The target is Cytosolic iron-sulfur assembly component 2B.

Target sequence: MVGGSQLENANPLIYRRAGERQVTAQEEDEDAPDRIDDREIFDLIRCINDPEHPLTLEELNVVEEIRVKVSDEESTVAVEFTPTIPHCSMATLIGLSIKVKLLRSLAERFKVDVHITPGTHASEHAVNKQLADTERVAAALENSHLLEVVNQCLSARSSA

Starting binder sequence: SLDNLSEEELRDILKAIAELFEDFFSEEQLEEMIEEGMEQYRNGVSGYRVMLNMFPLANRRLQ

Backbone model:
Amino acid sequence: MVGGSQLENANPLIYRRAGERQVTAQEEDEDAPDRIDDREIFDLIRCINDPEHPLTLEELNVVEEIRVKVSDEESTVAVEFTPTIPHCSMATLIGLSIKVKLLRSLAERFKVDVHITPGTHASEHAVNKQLADTERVAAALENSHLLEVVNQCLSARSSA
Amino acid sequence: SLDNLSEEELRDILKAIAELFEDFFSEEQLEEMIEEGMEQYRNGVSGYRVMLNMFPLANRRLQ
Repeated sequence: MVGGSQLENANPLIYRRAGERQVTAQEEDEDAPDRIDDREIFDLIRCINDPEHPLTLEELNVVEEIRVKVSDEESTVAVEFTPTIPHCSMATLIGLSIKVKLLRSLAERFKVDVHITPGTHASEHAVNKQLADTERVAAALENSHLLEVVNQCLSARSSA
Repeated sequence: SLDNLSEEELRDILKAIAELFEDFFSEEQLEEMIEEGMEQYRNGVSGYRVMLNMFPLANRRLQ
């Protein structure tokens, strides 16, 4: 199995591969003005670790390719993420980890919007407001130890 | 590293986390959250776990 499909629970993993092919053929067209697309953004965030589970955000269905939107014209990336339960206490930290990963990976011209999938979390408004406050987020992350907490979510799961 | 924090270093980190929640809580409430975290630390909870615990503390109070 791990060589297999099933419980890695198979549907999510199989799903990842199938969806990419058809849309990507169109977007791989030469001369695409901006090469950043939904799949590339999803690839950047899919391996982020959940702070509480030994699983990635993709494995928990917290992030999904279909909930990533890229606007080449506006240089914007929007990611919706869905906490595993409506009272997930780590939603802010998950959103911060996504935002940090994207800000580090993308050209400075990109504006990154990270918000909770509507209707899926009890503190949706508060968390979304926190994540949208880029200045406050940046100020908080100037603390190197807080940034280290975020970096642990961003590391490969068996990293040091 | 997170495993050799002084109390003053941890308090500064907790203040940084608390600032993410300034629009939702009074200064008194934020200070209560910080002191709750510091008490966990004094009771032997690791600094890393204390930092993570700020998010549940804030989340409970938002609800």

All structures here are computer models, and every effect on binding is predicted from them rather than measured.

Q: With the starting binder as the reference, what happens on changing its leucine 2 to arginine?

A: The variant ranks about the same, so the reference stays. Leu2, in the binder's opening loop, rests against the target's His145 and Glu148. Arginine could in principle pair with that glutamate, but it finds no lasting partner.

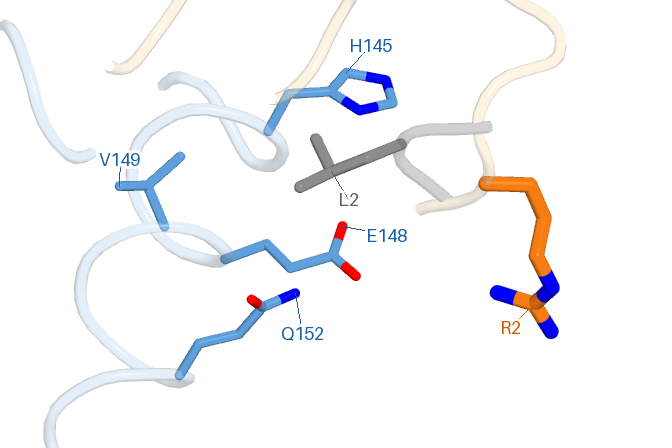
Leucine 2 to arginine, with the old side chain in gray, the new one in orange, and target residues His145, Glu148, Val149 and Gln152 in blue. Only one of the repeated predictions is pictured each time, with dashes for its possible hydrogen bonds; some don't hold up in repeat predictions, and the text doesn't count them.

Q: What about leucine 2 to isoleucine?

A: This trial scores level with the reference and is set aside. Ile2 still touches the target's Glu148 but lets go of His145, with no evident cost.

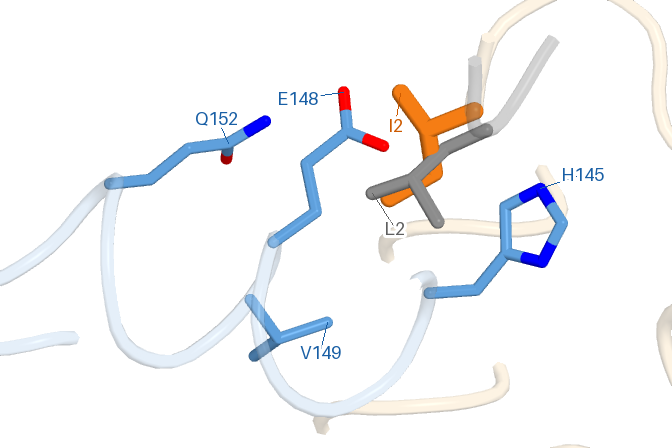
Leucine 2 to isoleucine, beside target residues His145 and Glu148.

Q: How does isoleucine 13 to alanine, in the binder's first helix, fare?

A: It ranks far higher and becomes the reference. Ile13 lies against the target's His145, whereas the small Ala13 only grazes His145 and Asn143. Around it, new contacts form: binder Glu9 and Met51 reach His145, and binder Ala16 meets target Ala140. The bulky isoleucine may have been holding the surfaces apart, and alanine also suits a helix well.

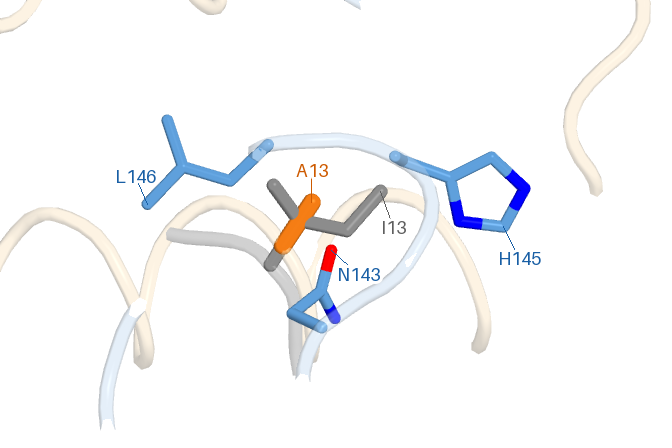
Isoleucine 13 to alanine, with target residues Asn143, His145 and Leu146.

Q: With Ala13 in place, what does phenylalanine 21 to leucine do?

A: The design scores below the reference, and Phe21 stays. Both side chains sit at the end of the first helix against the target's Gln130, so the contacts alone do not explain the drop. An aromatic ring may fill this space better.

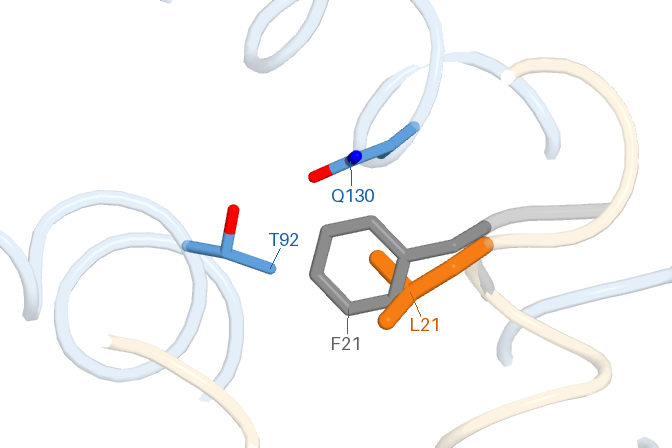
Phenylalanine 21 to leucine, near target residues Thr92 and Gln130.

Q: What comes of pairing glutamate 19 to isoleucine with phenylalanine 21 to tyrosine?

A: The pair ranks higher, and both mutations enter the reference. Glu19 makes a backbone hydrogen bond to the target's Arg136, while Ile19 lays a nonpolar side chain against Arg136 and Ala140. Tyr21 keeps a ring on target Gln130 and adds a hydroxyl group. Better packing is a plausible cause, but this trial cannot divide the credit between the two mutations.

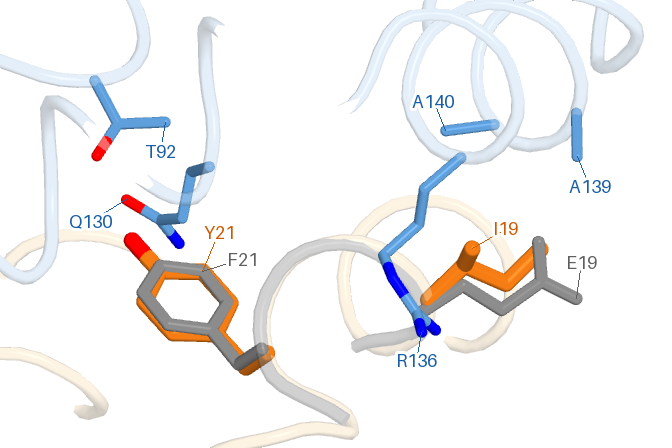
Glutamate 19 to isoleucine and phenylalanine 21 to tyrosine, with target residues Thr92, Gln130, Arg136 and Ala140.

Q: How do aspartate 12 to threonine and asparagine 43 to methionine perform together?

A: The ranking hardly moves, and neither is kept. Position 12, in the first helix, only brushes the target's Asn143 with either side chain. In the second helix, Asn43 skims target Met1, and Met43 has no regular partner. Binder Glu9 also slips off target His145, without apparent penalty.

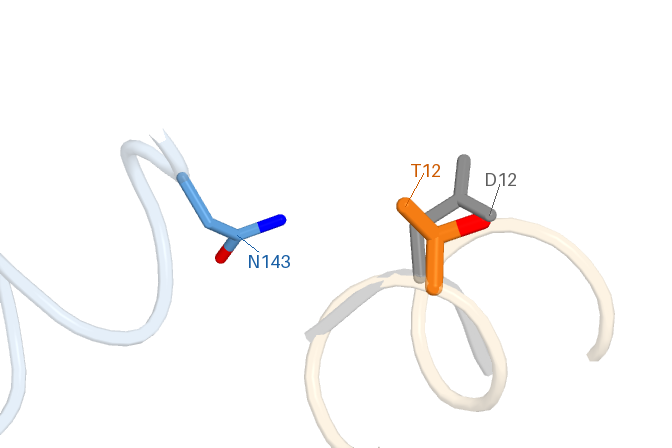
Aspartate 12 to threonine, next to target residue Asn143.

Q: What follows from leucine 20 to phenylalanine plus phenylalanine 24 to proline?

A: This variant ranks lower and is dropped. Leu20, in the first helix, nestles against the target's Val137 and Ala140 and makes a backbone hydrogen bond to Gln130. Phe20 touches these residues and Leu96 too, but lacks the bond. In the following loop, Pro24 gives up the hold that Phe24 has on target Ala126, Lys129 and Gln130. The salt bridge from binder Glu22 to target Arg136 also disappears. Either mutation could be responsible.

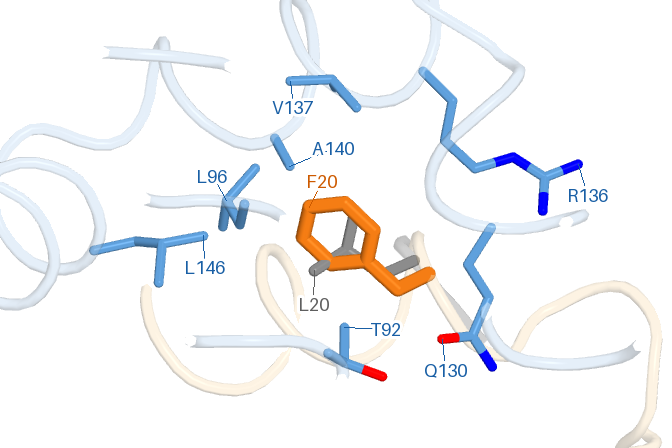
Leucine 20 to phenylalanine, among target residues Leu96, Gln130, Val137 and Ala140.

Q: Where does the design land with glutamate 36 to alanine and tyrosine 48 to phenylalanine?

A: It lands alongside the reference, which stands. Position 36, in the second helix, has no consistent target contact in either form. In the third helix, Phe48 covers the target's Val149 and Gln152 as Tyr48 does, suggesting that the hydroxyl is dispensable. A hydrogen bond appears between binder Gln63 and target His87, without lifting the rank.

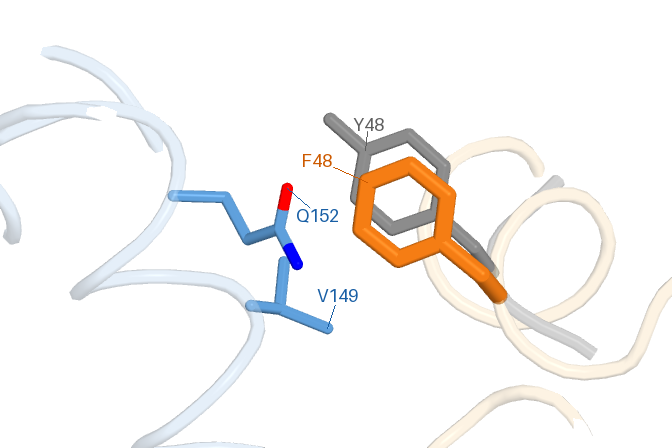
Tyrosine 48 to phenylalanine, with target residues Val149 and Gln152.

Q: Back in the opening loop, what is the effect of leucine 2 to histidine?

A: It scores about the same, and Leu2 remains. In the current reference, Leu2 touches the target's His145, Glu148 and Val149, while His2 settles on none of them. Binder Glu9 leaves His145, and binder Gln63 gains a hydrogen bond to target His87. With three different replacements tolerated, position 2 seems to contribute little.

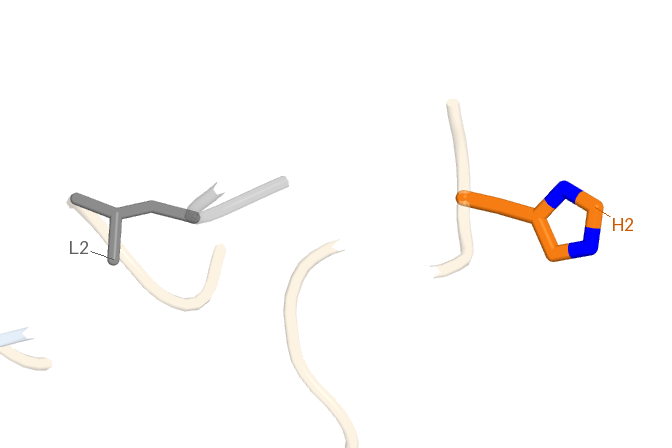
Leucine 2 to histidine, with the old binder laid onto the new pose and no target residue near enough to draw.

Q: How does the design respond to isoleucine 19 to tryptophan with phenylalanine 24 to leucine?

A: It scores below the reference, so both are discarded. Trp19 covers the target's Arg136 and Ala140, as Ile19 does, and adds a backbone hydrogen bond to Arg136. Leu24 retains target Ala126 and Gln130 but misses Lys129, and binder Asp23 stops leaning on that lysine too. The thinner coverage of Lys129 could explain the decline, though the bulk of tryptophan cannot be ruled out.

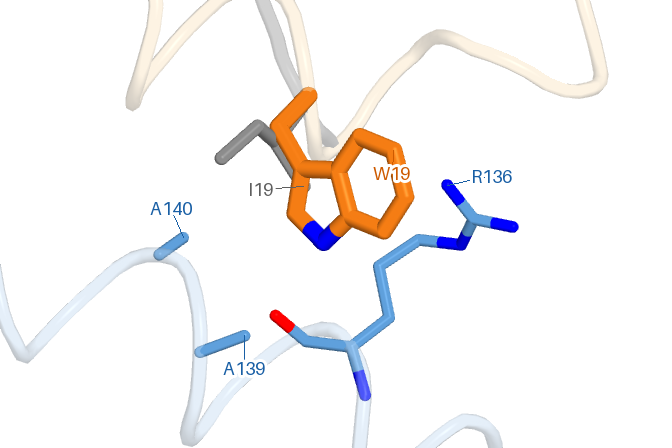
Isoleucine 19 to tryptophan, with target residues Arg136, Ala139 and Ala140.

Q: And isoleucine 17 to leucine, in the first helix?

A: The two designs rank about equally, so Ile17 stays. Each isomer presses against the target's Leu146, and that hydrophobic contact appears to accept either branching pattern.

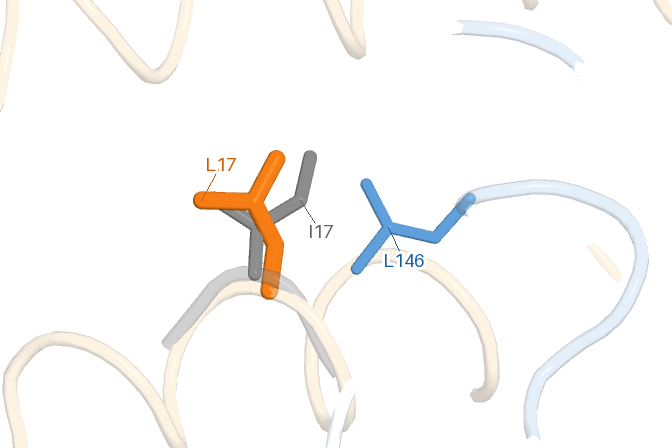
Isoleucine 17 to leucine, beside target residue Leu146.

Q: What does leucine 20 to phenylalanine do on its own?

A: It ranks lower, and Leu20 is retained. The ring again reaches the target's Leu96 along with Gln130, Val137 and Ala140, and the backbone hydrogen bond to Gln130 is again missing. Binder Glu22 loses its salt bridge to target Arg136, while binder Asp23 and Leu2 come away from target Lys129 and Val149, respectively. Phenylalanine is probably too large for this site and shifts the surrounding interface.

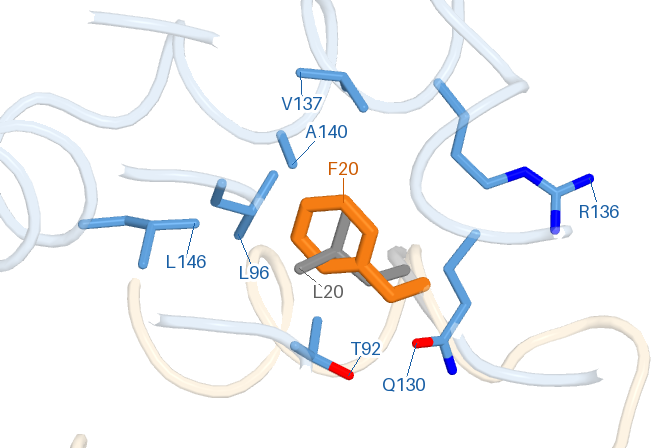
Leucine 20 to phenylalanine, with target residues Leu96, Gln130, Arg136, Val137 and Ala140.

Q: In the third helix, how does asparagine 59 to glutamine compare?

A: The trial roughly ties with the reference and is not kept. Asn59 lies against the target's Ser89 and hydrogen bonds to Ser123. The longer Gln59 stays on Ser89 but bonds to the backbone of target Cys88 instead, apparently an even trade. Binder Leu2 also parts from target Val149.

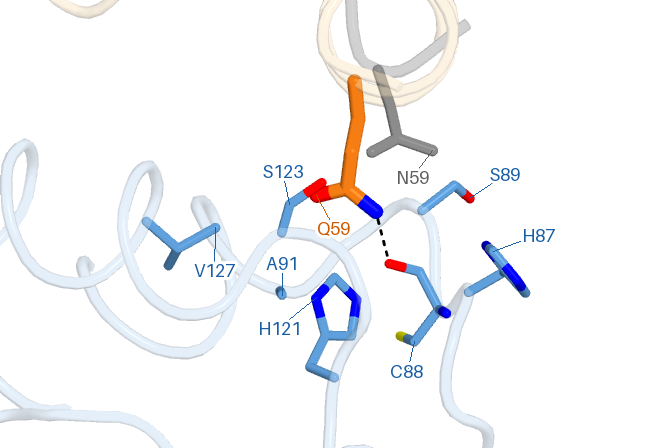
Asparagine 59 to glutamine, near target residues Cys88, Ser89 and Ser123.

Q: What happens with asparagine 53 to aspartate?

A: The rank is essentially unchanged, and Asn53 stays. Neither side chain engages the target consistently from this spot in the third helix, so the new negative charge has no obvious partner. The hydrogen bond from binder Gln63 to target His87 turns up again, still without benefit.

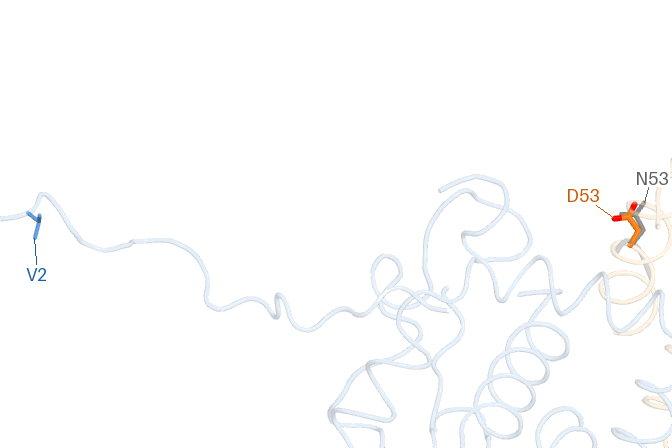
Asparagine 53 to aspartate, with target residue Val2.

Q: How do aspartate 23 to glutamine and leucine 52 to tyrosine fare as a pair?

A: They score on a par with the reference and are left out. In the loop after the first helix, Asp23 touches the target's Lys129 and forms a salt bridge with Arg136, but sits near the like-charged Asp133. Neutral Gln23 gives up the bridge, rests on Lys129 and Arg136, and hydrogen bonds to Asp133. In the third helix, Leu52 only skims target Pro51, Met90, Leu93 and Val149, whereas Tyr52 settles onto the last two. At target Ser89, binder Asn59 gains a hydrogen bond to the backbone and binder Pro56 loses contact. The gains and losses may cancel.

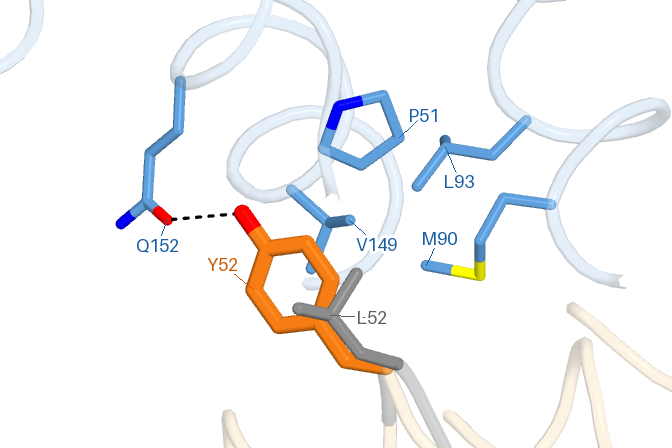
Leucine 52 to tyrosine, among target residues Pro51, Met90, Leu93 and Val149.

Q: What about aspartate 23 to tyrosine?

A: This ranks about the same, leaving Asp23 in place. Tyr23 lies against the target's Lys129 and Asp133 and hydrogen bonds to the latter. As with glutamine, relief from the repulsion of Asp133 may offset the lost salt bridge to target Arg136.

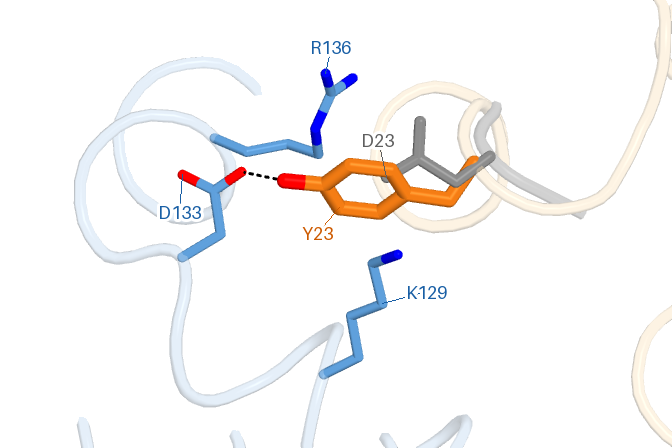
Aspartate 23 to tyrosine, with target residues Lys129, Asp133 and Arg136.

Q: What is the effect of proline 56 to alanine, in the third helix?

A: The variant scores above the reference and replaces it. Pro56 sits against the target's Ser89 and Met90, which Ala56 only brushes, but its neighbors gain. Binder Leu52 meets target Pro51, binder Phe55 reaches target Leu146, and binder Asn59 hydrogen bonds to the backbone of Ser89. Meanwhile, binder Leu2 and Asp23 ease off target Val149 and Lys129, respectively. Proline lacks the amide hydrogen that helices use for their internal bonds, so alanine may allow a more regular helix that seats better.

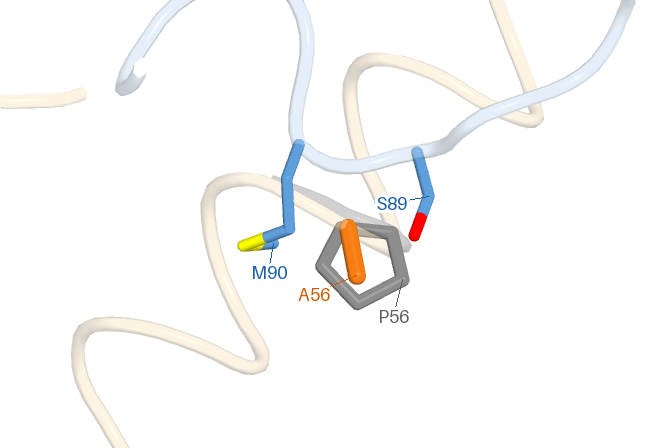
Proline 56 to alanine, beside target residues Ser89 and Met90.

Q: With Ala56 carried forward, what comes of tyrosine 48 to arginine and asparagine 59 to leucine?

A: The ranking holds steady, and neither is adopted. Arg48 trades the ring's contact with the target's Val149 and Gln152 for hydrogen bonds to Gln152 and the backbone of Pro51. Leu59 makes the opposite exchange, losing hydrogen bonds to target Ser89 and Thr92 while resting on Ser89 and Ala91. Binder Leu62 leaves target Ser123 and Ala126, and binder Gln63 bonds to Ser123. The two mutations may each be neutral, or may offset one another.

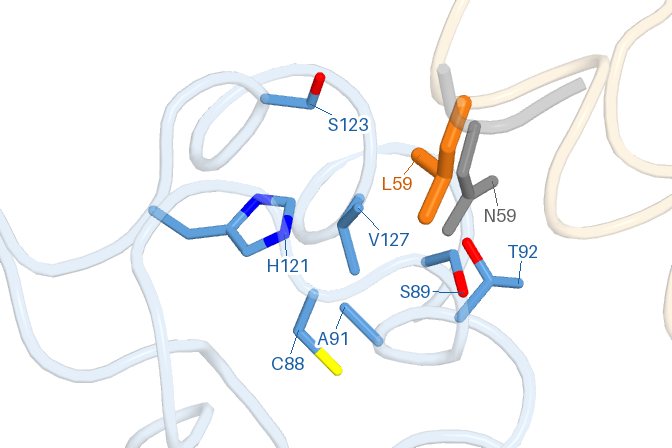
Asparagine 59 to leucine, near target residues Ser89, Ala91, Thr92 and Ser123.

Q: How does phenylalanine 24 to histidine perform?

A: It scores about level with the reference, so Phe24 stays. His24 keeps the target's Ala126 but loses Lys129 and Gln130. Those two contacts therefore seem dispensable here, which cautions against blaming the earlier double mutants' declines on lost contacts at position 24.

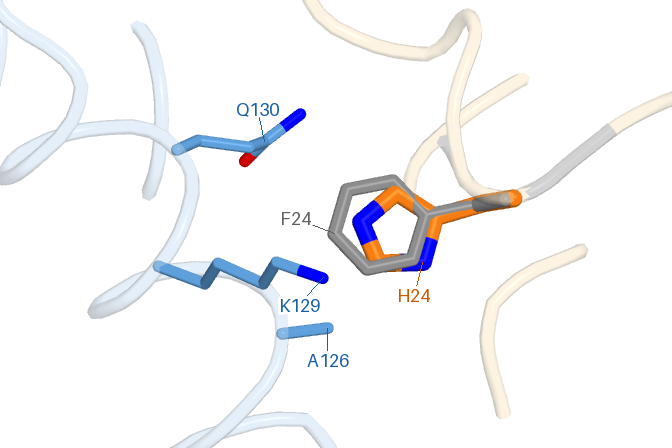
Phenylalanine 24 to histidine, with target residues Ala126, Lys129 and Gln130.

The best design overall carries isoleucine 13 to alanine, glutamate 19 to isoleucine, phenylalanine 21 to tyrosine and proline 56 to alanine. It ranks far higher than the starting binder, and its interface is predicted with confidence.

Final binder sequence: SLDNLSEEELRDALKAIAILYEDFFSEEQLEEMIEEGMEQYRNGVSGYRVMLNMFALANRRLQ

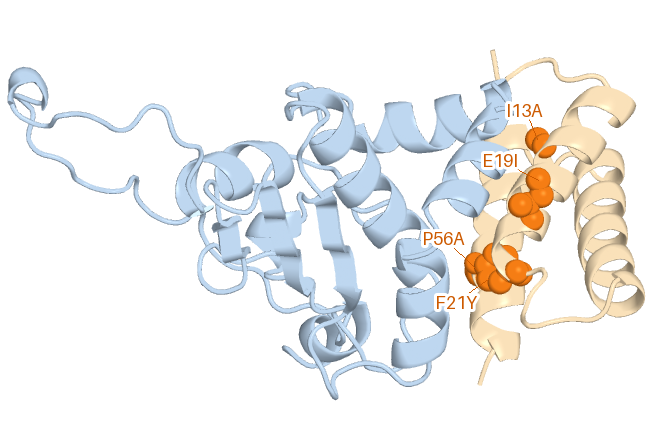
The whole final complex, with the target in pale blue, the binder in pale orange, and the side chains that differ from the start as orange spheres.

The predictions favor a binder that meets this target with its first and third helices and the loop after the first. In the first helix, they prefer a small residue at 13, facing target His145, and an aliphatic one at 17, against target Leu146. Leucine suits position 20, on target Val137 and Ala140. Position 21 does best with an aromatic ring on target Gln130, and in the final model Tyr21 also hydrogen bonds to target Thr92, though its advantage is seen only together with Ile19. In the loop, Glu22 and Asp23 pair with target Arg136, and Asp23 with Lys129 as well, but 23 also accepts neutral hydrogen bond donors.

In the third helix, the models favor alanine at 56, with the nonpolar Met51, Leu52 and Phe55 covering target Pro51, Leu93, Leu146 and Val149. Binder positions 2, 48, 53 and 59 tolerate the replacements tried. What the predictions disfavor is the bulk of isoleucine at 13 or phenylalanine at 20, leucine in place of the ring at 21, and proline within the helix at 56.